Reading the interface between a minibinder and a bacterial peptidase domain

A phenylalanine sits at the heart of this site, on a strand that offers both backbone hydrogen bonds and a nonpolar surface. It belongs to the target, a bacterial Peptidase A2 domain-containing protein, here paired with a 67-residue minibinder. All structures and effects on binding below are computed, and none is measured.

Target sequence: MPCLSGRFDPAIGPLLNVAVLPLGTITPAGLTVSSITTFPALLDTGATMTCISPSIASSLALRPIGMRTMVSATHSTPVNTYLVDLILPFGQAGFTMAGKEVMEFAAAPGSPYQMLVGRDIICRGTLALSFDGHYTFSL

Starting binder: DDEFRIGFFIGENVFVQVSEEFFEELVKYLDTASVSEFKELLKKYGIDLSEEEVKKFLKSLKEYLNQ

The predicted pose of the binder on its target:
């Protein structure tokens, strides 16, 4: 069974590159997709829902489809949501998700990631983190 | 929008998604069909690749299955 694996910085968490595409780029008919752009994403078990930064939304000219409340320990904030097509690369294979709803989040300046992959995706598979800075992720 | 589907990269910037039904058919013939037969099978599903691209696709598929 294919498994994405690598090292991670314990102060940050495991990162992977995720292809984000405008809604409708991936179809049920198994179409060829060219010109794939990837963004660094944190595998984040603390996130209920997968998120993208505003910079990703603007670079893909995404239109909001709605709003959801992002809740922190101190307050809640309404944020845009978007529908996107995703490809999660596993070597030369990839798992796709068409029409995935994602929330907007404010990535910190200088952040090594511009996306959060949340439990809405992670719980479809298995994520293992080890004390020696290795992770594995399988879907 | 809750379903993952499988697909395969051909080089850096081309990705071919396959349906479950098509994937099952590809696997069924993997060890017996020629490159040209796979090319025709892919065309049946709307995927038009050169023989060189079909070879890369099959390499990716075989690596996936042999994990």
């Amino acid at each position: 069974m294919p498994c994405l694996s690598g090292r991670f910085d314990p102060a940050i968490g495991p990162l992977l590159n995720v292809a984000v595409l405008p809604l409708g780029t991936i179809t049920p008919a198994g179409l060829t997709v060219s010109s794939i752009t990837t963004f660094p994403a944190l595998l984040d078990t603390g996130a209920t829902m997968t998120c993208i930064s505003p910079s990703i939304a603007s670079s893909l000219a995404l239109r909001p489809i709605g709003m959801r409340t992002m809740v922190s320990a101190t307050h809640s904030t309404p944020v845009n949501t978007y529908l996107v097509d995703l490809i999660l690369p596993f070597g030369q294979a990839g798992f796709t998700m068409a029409g995935k709803e994602v929330m907007e989040f404010a990535a910190a300046p200088g952040s090594p990631y511009q996306m959060l992959v949340g439990r809405d995706i992670i719980c479809r598979g298995t994520l293992a983190l080890s004390f020696d800075g290795h992770y594995t992720f399988s879907l | 929008d809750d379903e993952f589907r499988i697909g395969f990269f051909i080089g850096e910037n081309v990705f071919v998604q396959v349906s479950e039904e098509f994937f099952e058919e590809l696997v069924k013939y993997l060890d017996t069909a020629s490159v040209s037969e796979f090319k025709e099978l892919l065309k049946k599903y709307g995927i038009d690749l050169s023989e060189e691209e079909v070879k890369k696709f099959l390499k990716s598929l075989k690596e996936y299955l042999n994990q």

The binder's first strand pairs with the target's backbone from Gln92 to Thr96, alongside that phenylalanine, Phe95. Its second strand meets the target loop around Gly30, and its third helix lies near target Pro2. Each variant alters the current lead, which is replaced only when a variant improves on it.

The first variant changes binder phenylalanine 4 to tryptophan. This loop residue rests against target Phe95, Met97, Arg124 and Leu139. The change is predicted to be tolerated, without advantage, and is not kept. Trp4 also reaches target Leu88 and Thr96, so the patch seems to have room for bulk without rewarding it.

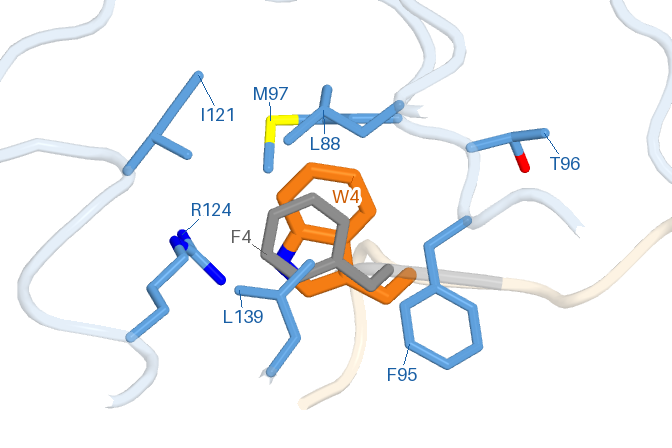
Phenylalanine 4 (old side chain, gray) to tryptophan (new, orange), with target Phe95, Met97 and Arg124 in blue. Only one of the repeated predictions is pictured each time, with dashes for its possible hydrogen bonds; some don't hold up in repeat predictions, and the text doesn't count them.

On the second strand, phenylalanine 15 to aspartate comes with glutamine 17 to histidine. Phe15 touches target Ile36, Ile87, Gly94 and Thr96, while Gln17 hydrogen-bonds to target Thr27 and Thr96. The calculation disfavors the pair and cannot place the binder reliably. A charge among isoleucines could be costly, but neither change is isolated.

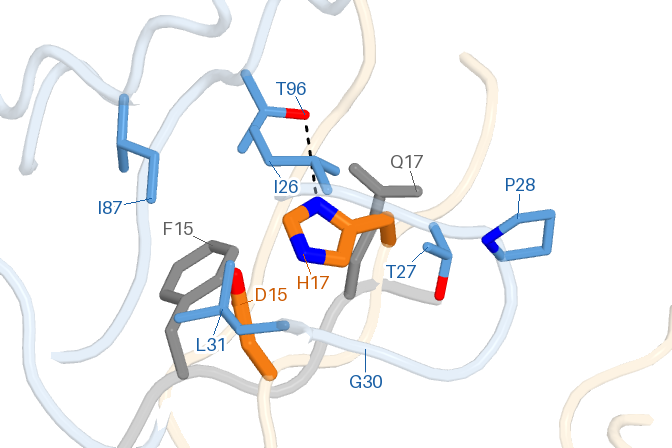
Phenylalanine 15 to aspartate and glutamine 17 to histidine, near target Thr27, Ile87 and Thr96.

Aspartate 48 to glutamate lengthens a binder loop residue that has no lasting contact with the target. Predicted affinity is about the same, and the starting design remains the current lead. Glu48 also stays clear of the target, which probably explains the indifference.

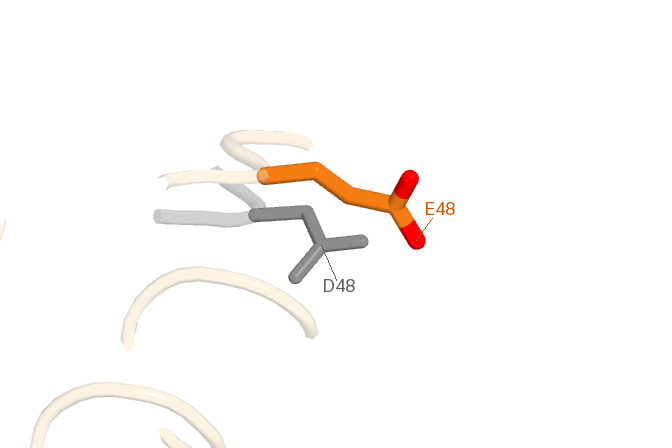
Aspartate 48 to glutamate, with no target residue close enough to draw.

Isoleucine 6 to leucine alters a first-strand residue lying against target Phe95. The modelled interaction gets stronger, and this becomes the current lead. Leu6 keeps the same partner, while binder Asn13 gains a backbone hydrogen bond to target Ile36 and binder Gln67 loses its packing against the target's N-terminus. Moving the side-chain branch outward may let the strands settle differently.

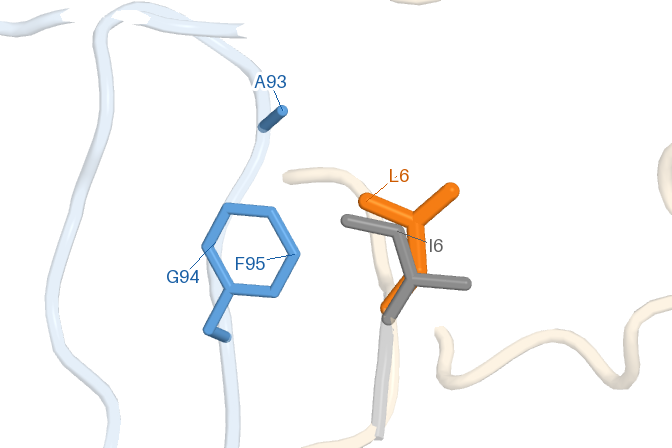
Isoleucine 6 to leucine, beside target Ala93, Gly94 and Phe95.

Phenylalanine 4 to methionine puts a flexible chain in place of the ring among target Phe95, Met97, Arg124 and Leu139. The calculation shows no real preference, so Phe4 stays. Met4 loses Phe95 but holds the others, suggesting that an aromatic ring is dispensable here.

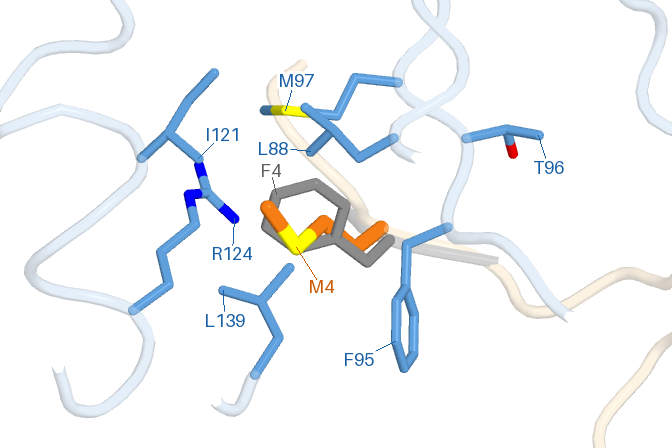
Phenylalanine 4 to methionine, among target Phe95, Met97, Arg124 and Leu139.

The next variant combines aspartate 2 to glutamate with phenylalanine 8 to valine. Asp2 forms a salt bridge with target Arg124, and Phe8 covers target Ala93. Predicted affinity falls sharply, and no dependable bound arrangement emerges. A shifted salt bridge or the loss of the ring could each be responsible.

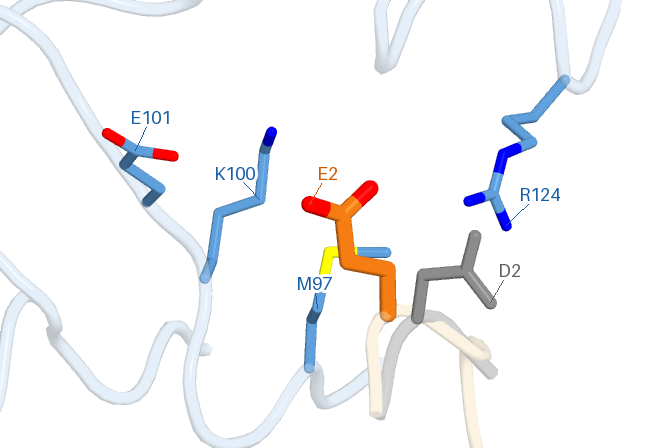
Aspartate 2 to glutamate, near target Met97, Lys100, Glu101 and Arg124.

Tyrosine 64 to alanine trims a third-helix residue that touches target Pro2 and Ala93. This is predicted to be damaging. Ala64 only grazes those residues, and although binder Leu6 now reaches Pro2, a methyl group probably leaves too much of this surface uncovered.

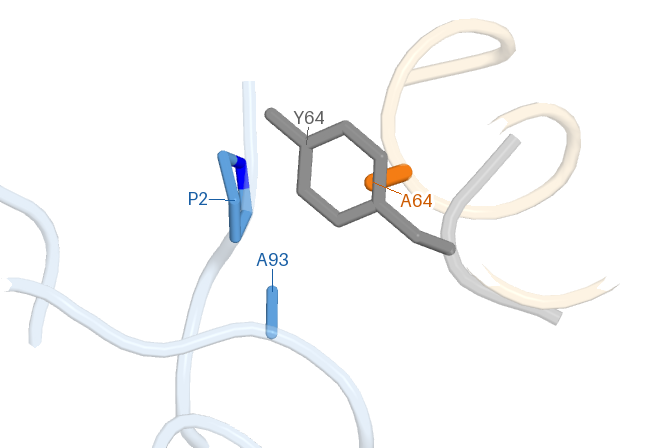
Tyrosine 64 to alanine, facing target Pro2 and Ala93.

Glutamate 3 to lysine is paired with phenylalanine 4 to leucine. Glu3 only brushes target Thr96, Met97 and Arg124, while Phe4 occupies the patch beside target Phe95. Predicted affinity rises, and both changes join the current lead. Lys3 stays peripheral, and Leu4 touches target Met97, Arg124 and Leu139 but not Phe95. The contacts do not explain the gain, and neither change can claim it alone.

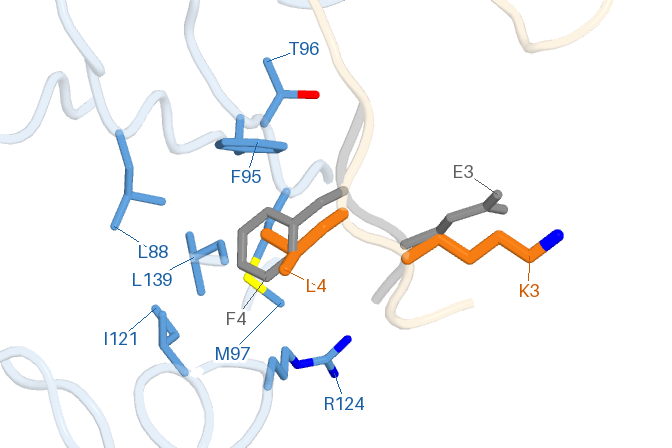
Glutamate 3 to lysine and phenylalanine 4 to leucine, near target Met97, Arg124 and Leu139.

Glutamine 17 to lysine replaces a residue that touches target Gly30 and hydrogen-bonds to target Thr96. The modelled interaction gets weaker. Lys17 spreads along the target loop from Ile26 to Gly30 but loses the Thr96 bond. An amide can both donate and accept hydrogen bonds, and may suit this spot better than a charged amine.

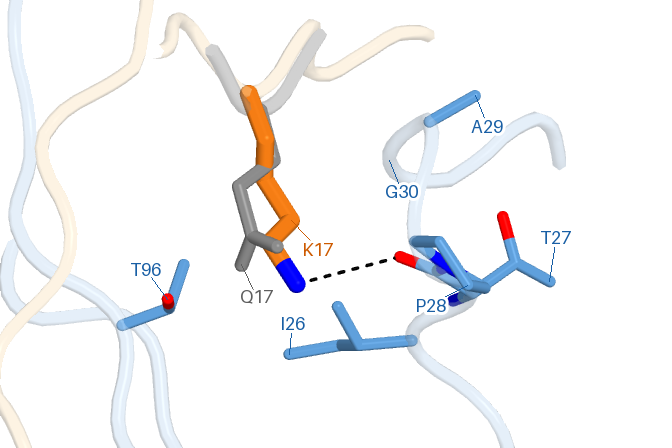
Glutamine 17 to lysine, with target Ile26 through Gly30 and Thr96.

Phenylalanine 15 to leucine changes a residue whose ring meets target Ile87, Gly94 and Thr96 and whose backbone now pairs with target Thr32. The calculation strongly favors it, and it becomes the current lead. Leu15 gives up those contacts to lie against target Leu31 and pair with its backbone, while binder Asn13 pairs with target Val33. The smaller side chain seems to let the target loop align differently along the second strand.

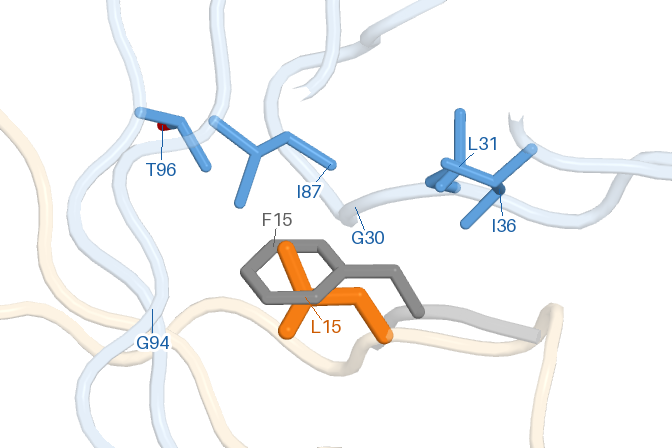
Phenylalanine 15 to leucine, among target Leu31, Ile36, Ile87 and Thr96.

Serine 60 to asparagine enlarges a third-helix residue that sits against target Gln92. Predicted affinity falls steeply. Asn60 still touches Gln92, so the contacts offer no explanation.

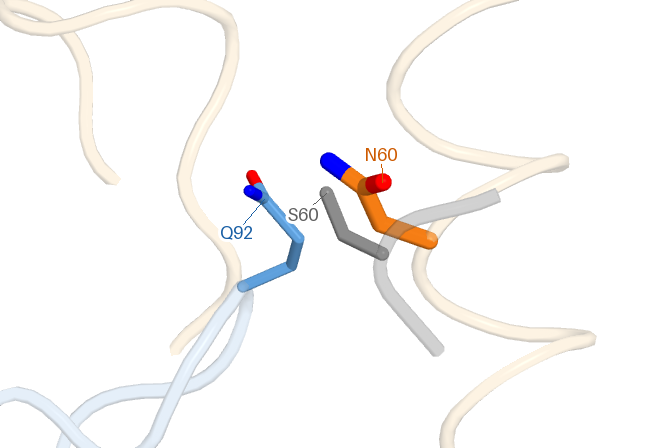
Serine 60 to asparagine, beside target Gln92.

Serine 60 to histidine brings a ring to the same contact with target Gln92. It is disfavored by the calculation, though less heavily than asparagine. His60 also retains the contact. A small residue may fit best, but size alone cannot explain why the larger replacement costs less.

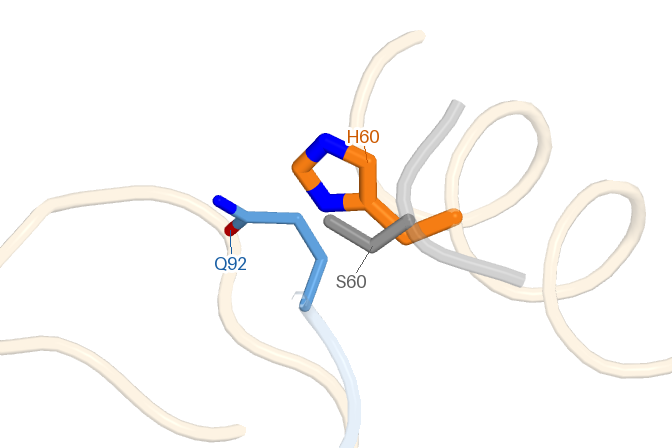
Serine 60 to histidine, beside target Gln92.

Leucine 4 to tyrosine comes with arginine 5 to leucine. In the current lead, Leu4 touches target Phe95, Met97, Arg124 and Leu139, and Arg5 pairs with the backbone of target Thr96. The modelled interaction gets much weaker. Both positions keep their partners, but binder Asn13 loses its hold on target Ser35 and Ile36. The cost may therefore be indirect, and this variant cannot assign it to either change.

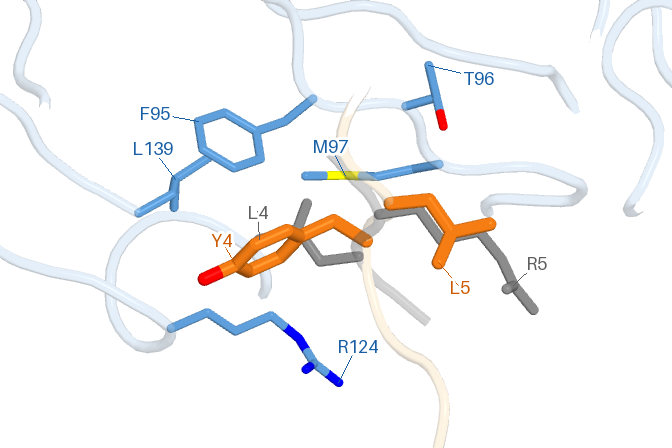
Leucine 4 to tyrosine and arginine 5 to leucine, near target Phe95, Thr96 and Arg124.

Leucine 15 to tyrosine places an aromatic ring at the residue paired with target Leu31. The change is predicted to be very damaging. Tyr15 leaves Leu31 for target Ile87, Gly94 and Thr96, and binder Asn13 loses hydrogen bonds to target Val33 and Ile36. These contacts recall those of Phe15, suggesting that a ring here works against the favored loop pairing.

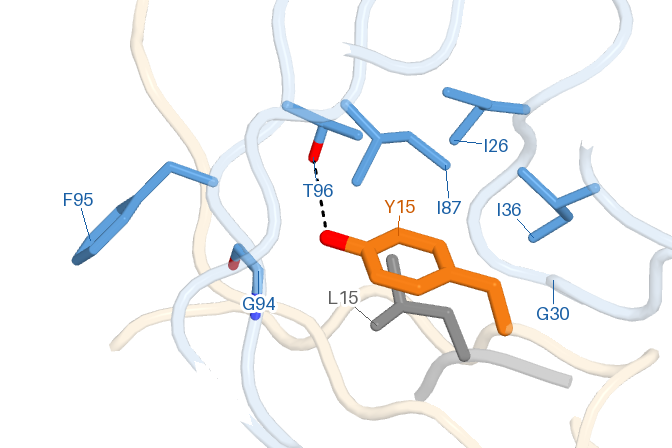
Leucine 15 to tyrosine, among target Ile36, Ile87, Gly94 and Thr96.

Arginine 5 to valine is combined with tyrosine 64 to leucine. Arg5 pairs with target Thr96, and Tyr64 now spans target Pro2, Phe90, Ala93 and Phe95. The calculation strongly disfavors this variant. Val5 keeps the pairing, but Leu64 reaches neither phenylalanine, and binder Asn13 slips from target Ser35 and Ile36. Lost aromatic contact is a plausible contributor, though the two effects cannot be separated.

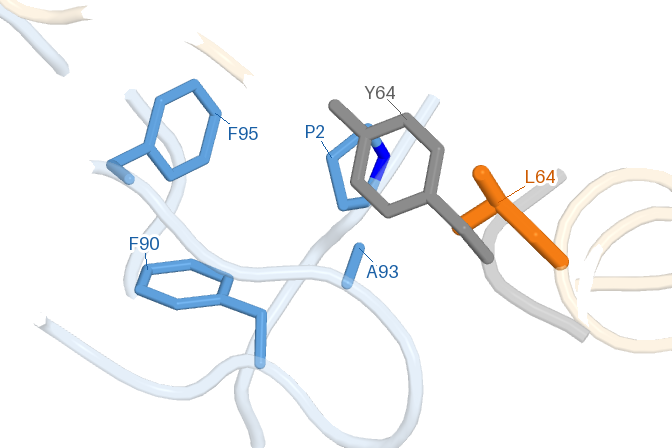
Tyrosine 64 to leucine, facing target Pro2, Phe90, Ala93 and Phe95.

Arginine 5 to leucine now appears alone, at the residue paired with target Thr96. Predicted affinity falls sharply, so this change could account for the earlier loss seen alongside Tyr4. The backbone pairing survives, while binder Asn13 again parts from target Ile36. Arginine may help through its charge or by supporting the binder's fold, but its direct contacts do not show how.

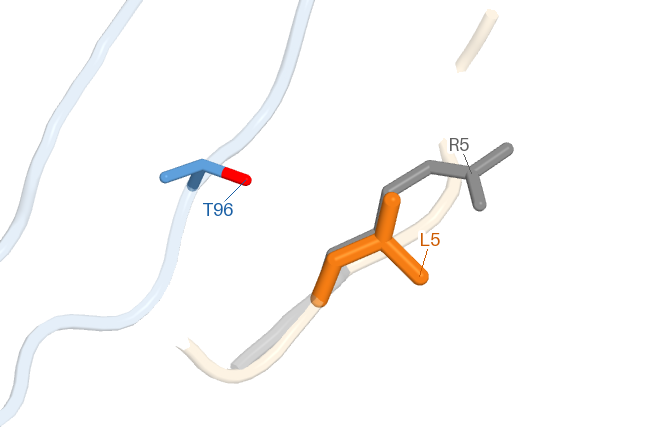
Arginine 5 to leucine, beside target Thr96.

Glutamine 17 to lysine returns in a new setting, where Gln17 hydrogen-bonds to the target backbone at Thr27, Pro28 and Ala29 as well as to Thr96. The modelled interaction gets far weaker. Lys17 stays against the loop but loses the hydrogen bonds to Pro28 and Thr96, supporting the idea that glutamine bridges the target's loop and strand.

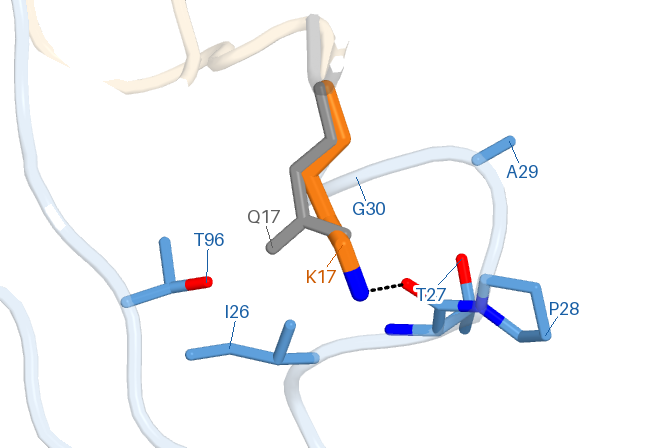
Glutamine 17 to lysine, near target Thr27, Pro28, Ala29 and Thr96.

Glutamine 17 to tyrosine sets a phenol between that same target loop and Thr96. This is predicted to be highly damaging. Tyr17 keeps a hydrogen bond to Thr96 and lies against the loop, but no longer hydrogen-bonds to the loop's backbone, and binder Asn13 loses target Ser35 and Ile36. Both ends of the bridge appear to matter.

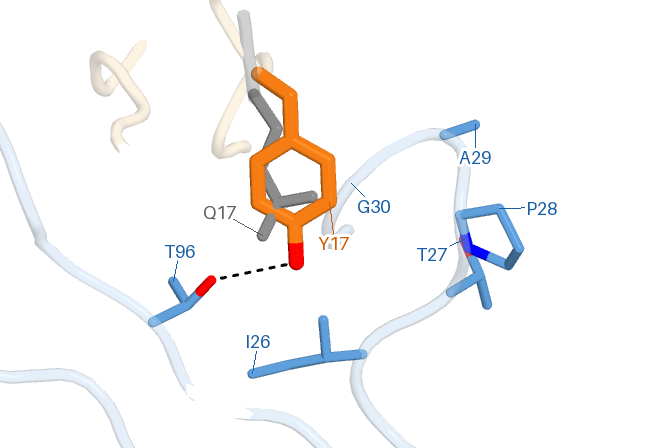
Glutamine 17 to tyrosine, near target Ile26, Pro28, Gly30 and Thr96.

The best design overall carries glutamate 3 to lysine, phenylalanine 4 to leucine, isoleucine 6 to leucine and phenylalanine 15 to leucine. The calculation favors it greatly over the start and models its interface with confidence.

Final binder: DDKLRLGFFIGENVLVQVSEEFFEELVKYLDTASVSEFKELLKKYGIDLSEEEVKKFLKSLKEYLNQ

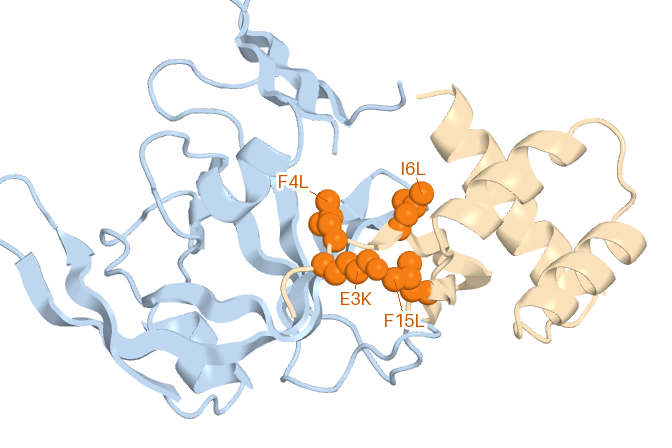
The final complex, with the target pale blue, the binder pale orange and side chains that differ from the start as orange spheres.

For this target, the predictions favor a binder that pairs backbones along two edges: binder positions 5, 7 and 9 with target Thr96, Gly94 and Gln92, and binder positions 13, 15 and 17 with target Val33, Leu31 and Ala29. They favor leucine at binder position 15 and glutamine at 17, whose amide can link the target loop to Thr96. Around target Phe95, they favor leucine at binder position 6 and tyrosine at 64, while position 4 accepts several hydrophobic shapes. The favored binder also retains Arg5, the small Ser60, Phe8 and the Asp2 salt bridge to target Arg124, although the last two are tested only together.

The predictions argue against aromatic rings at binder position 15, lysine or tyrosine at 17, leucine at 5, asparagine or histidine at 60, and alanine at 64. Extra bulk alone earns little in these models, and the side chains they prefer tend to preserve the hydrogen bonds to the target loop.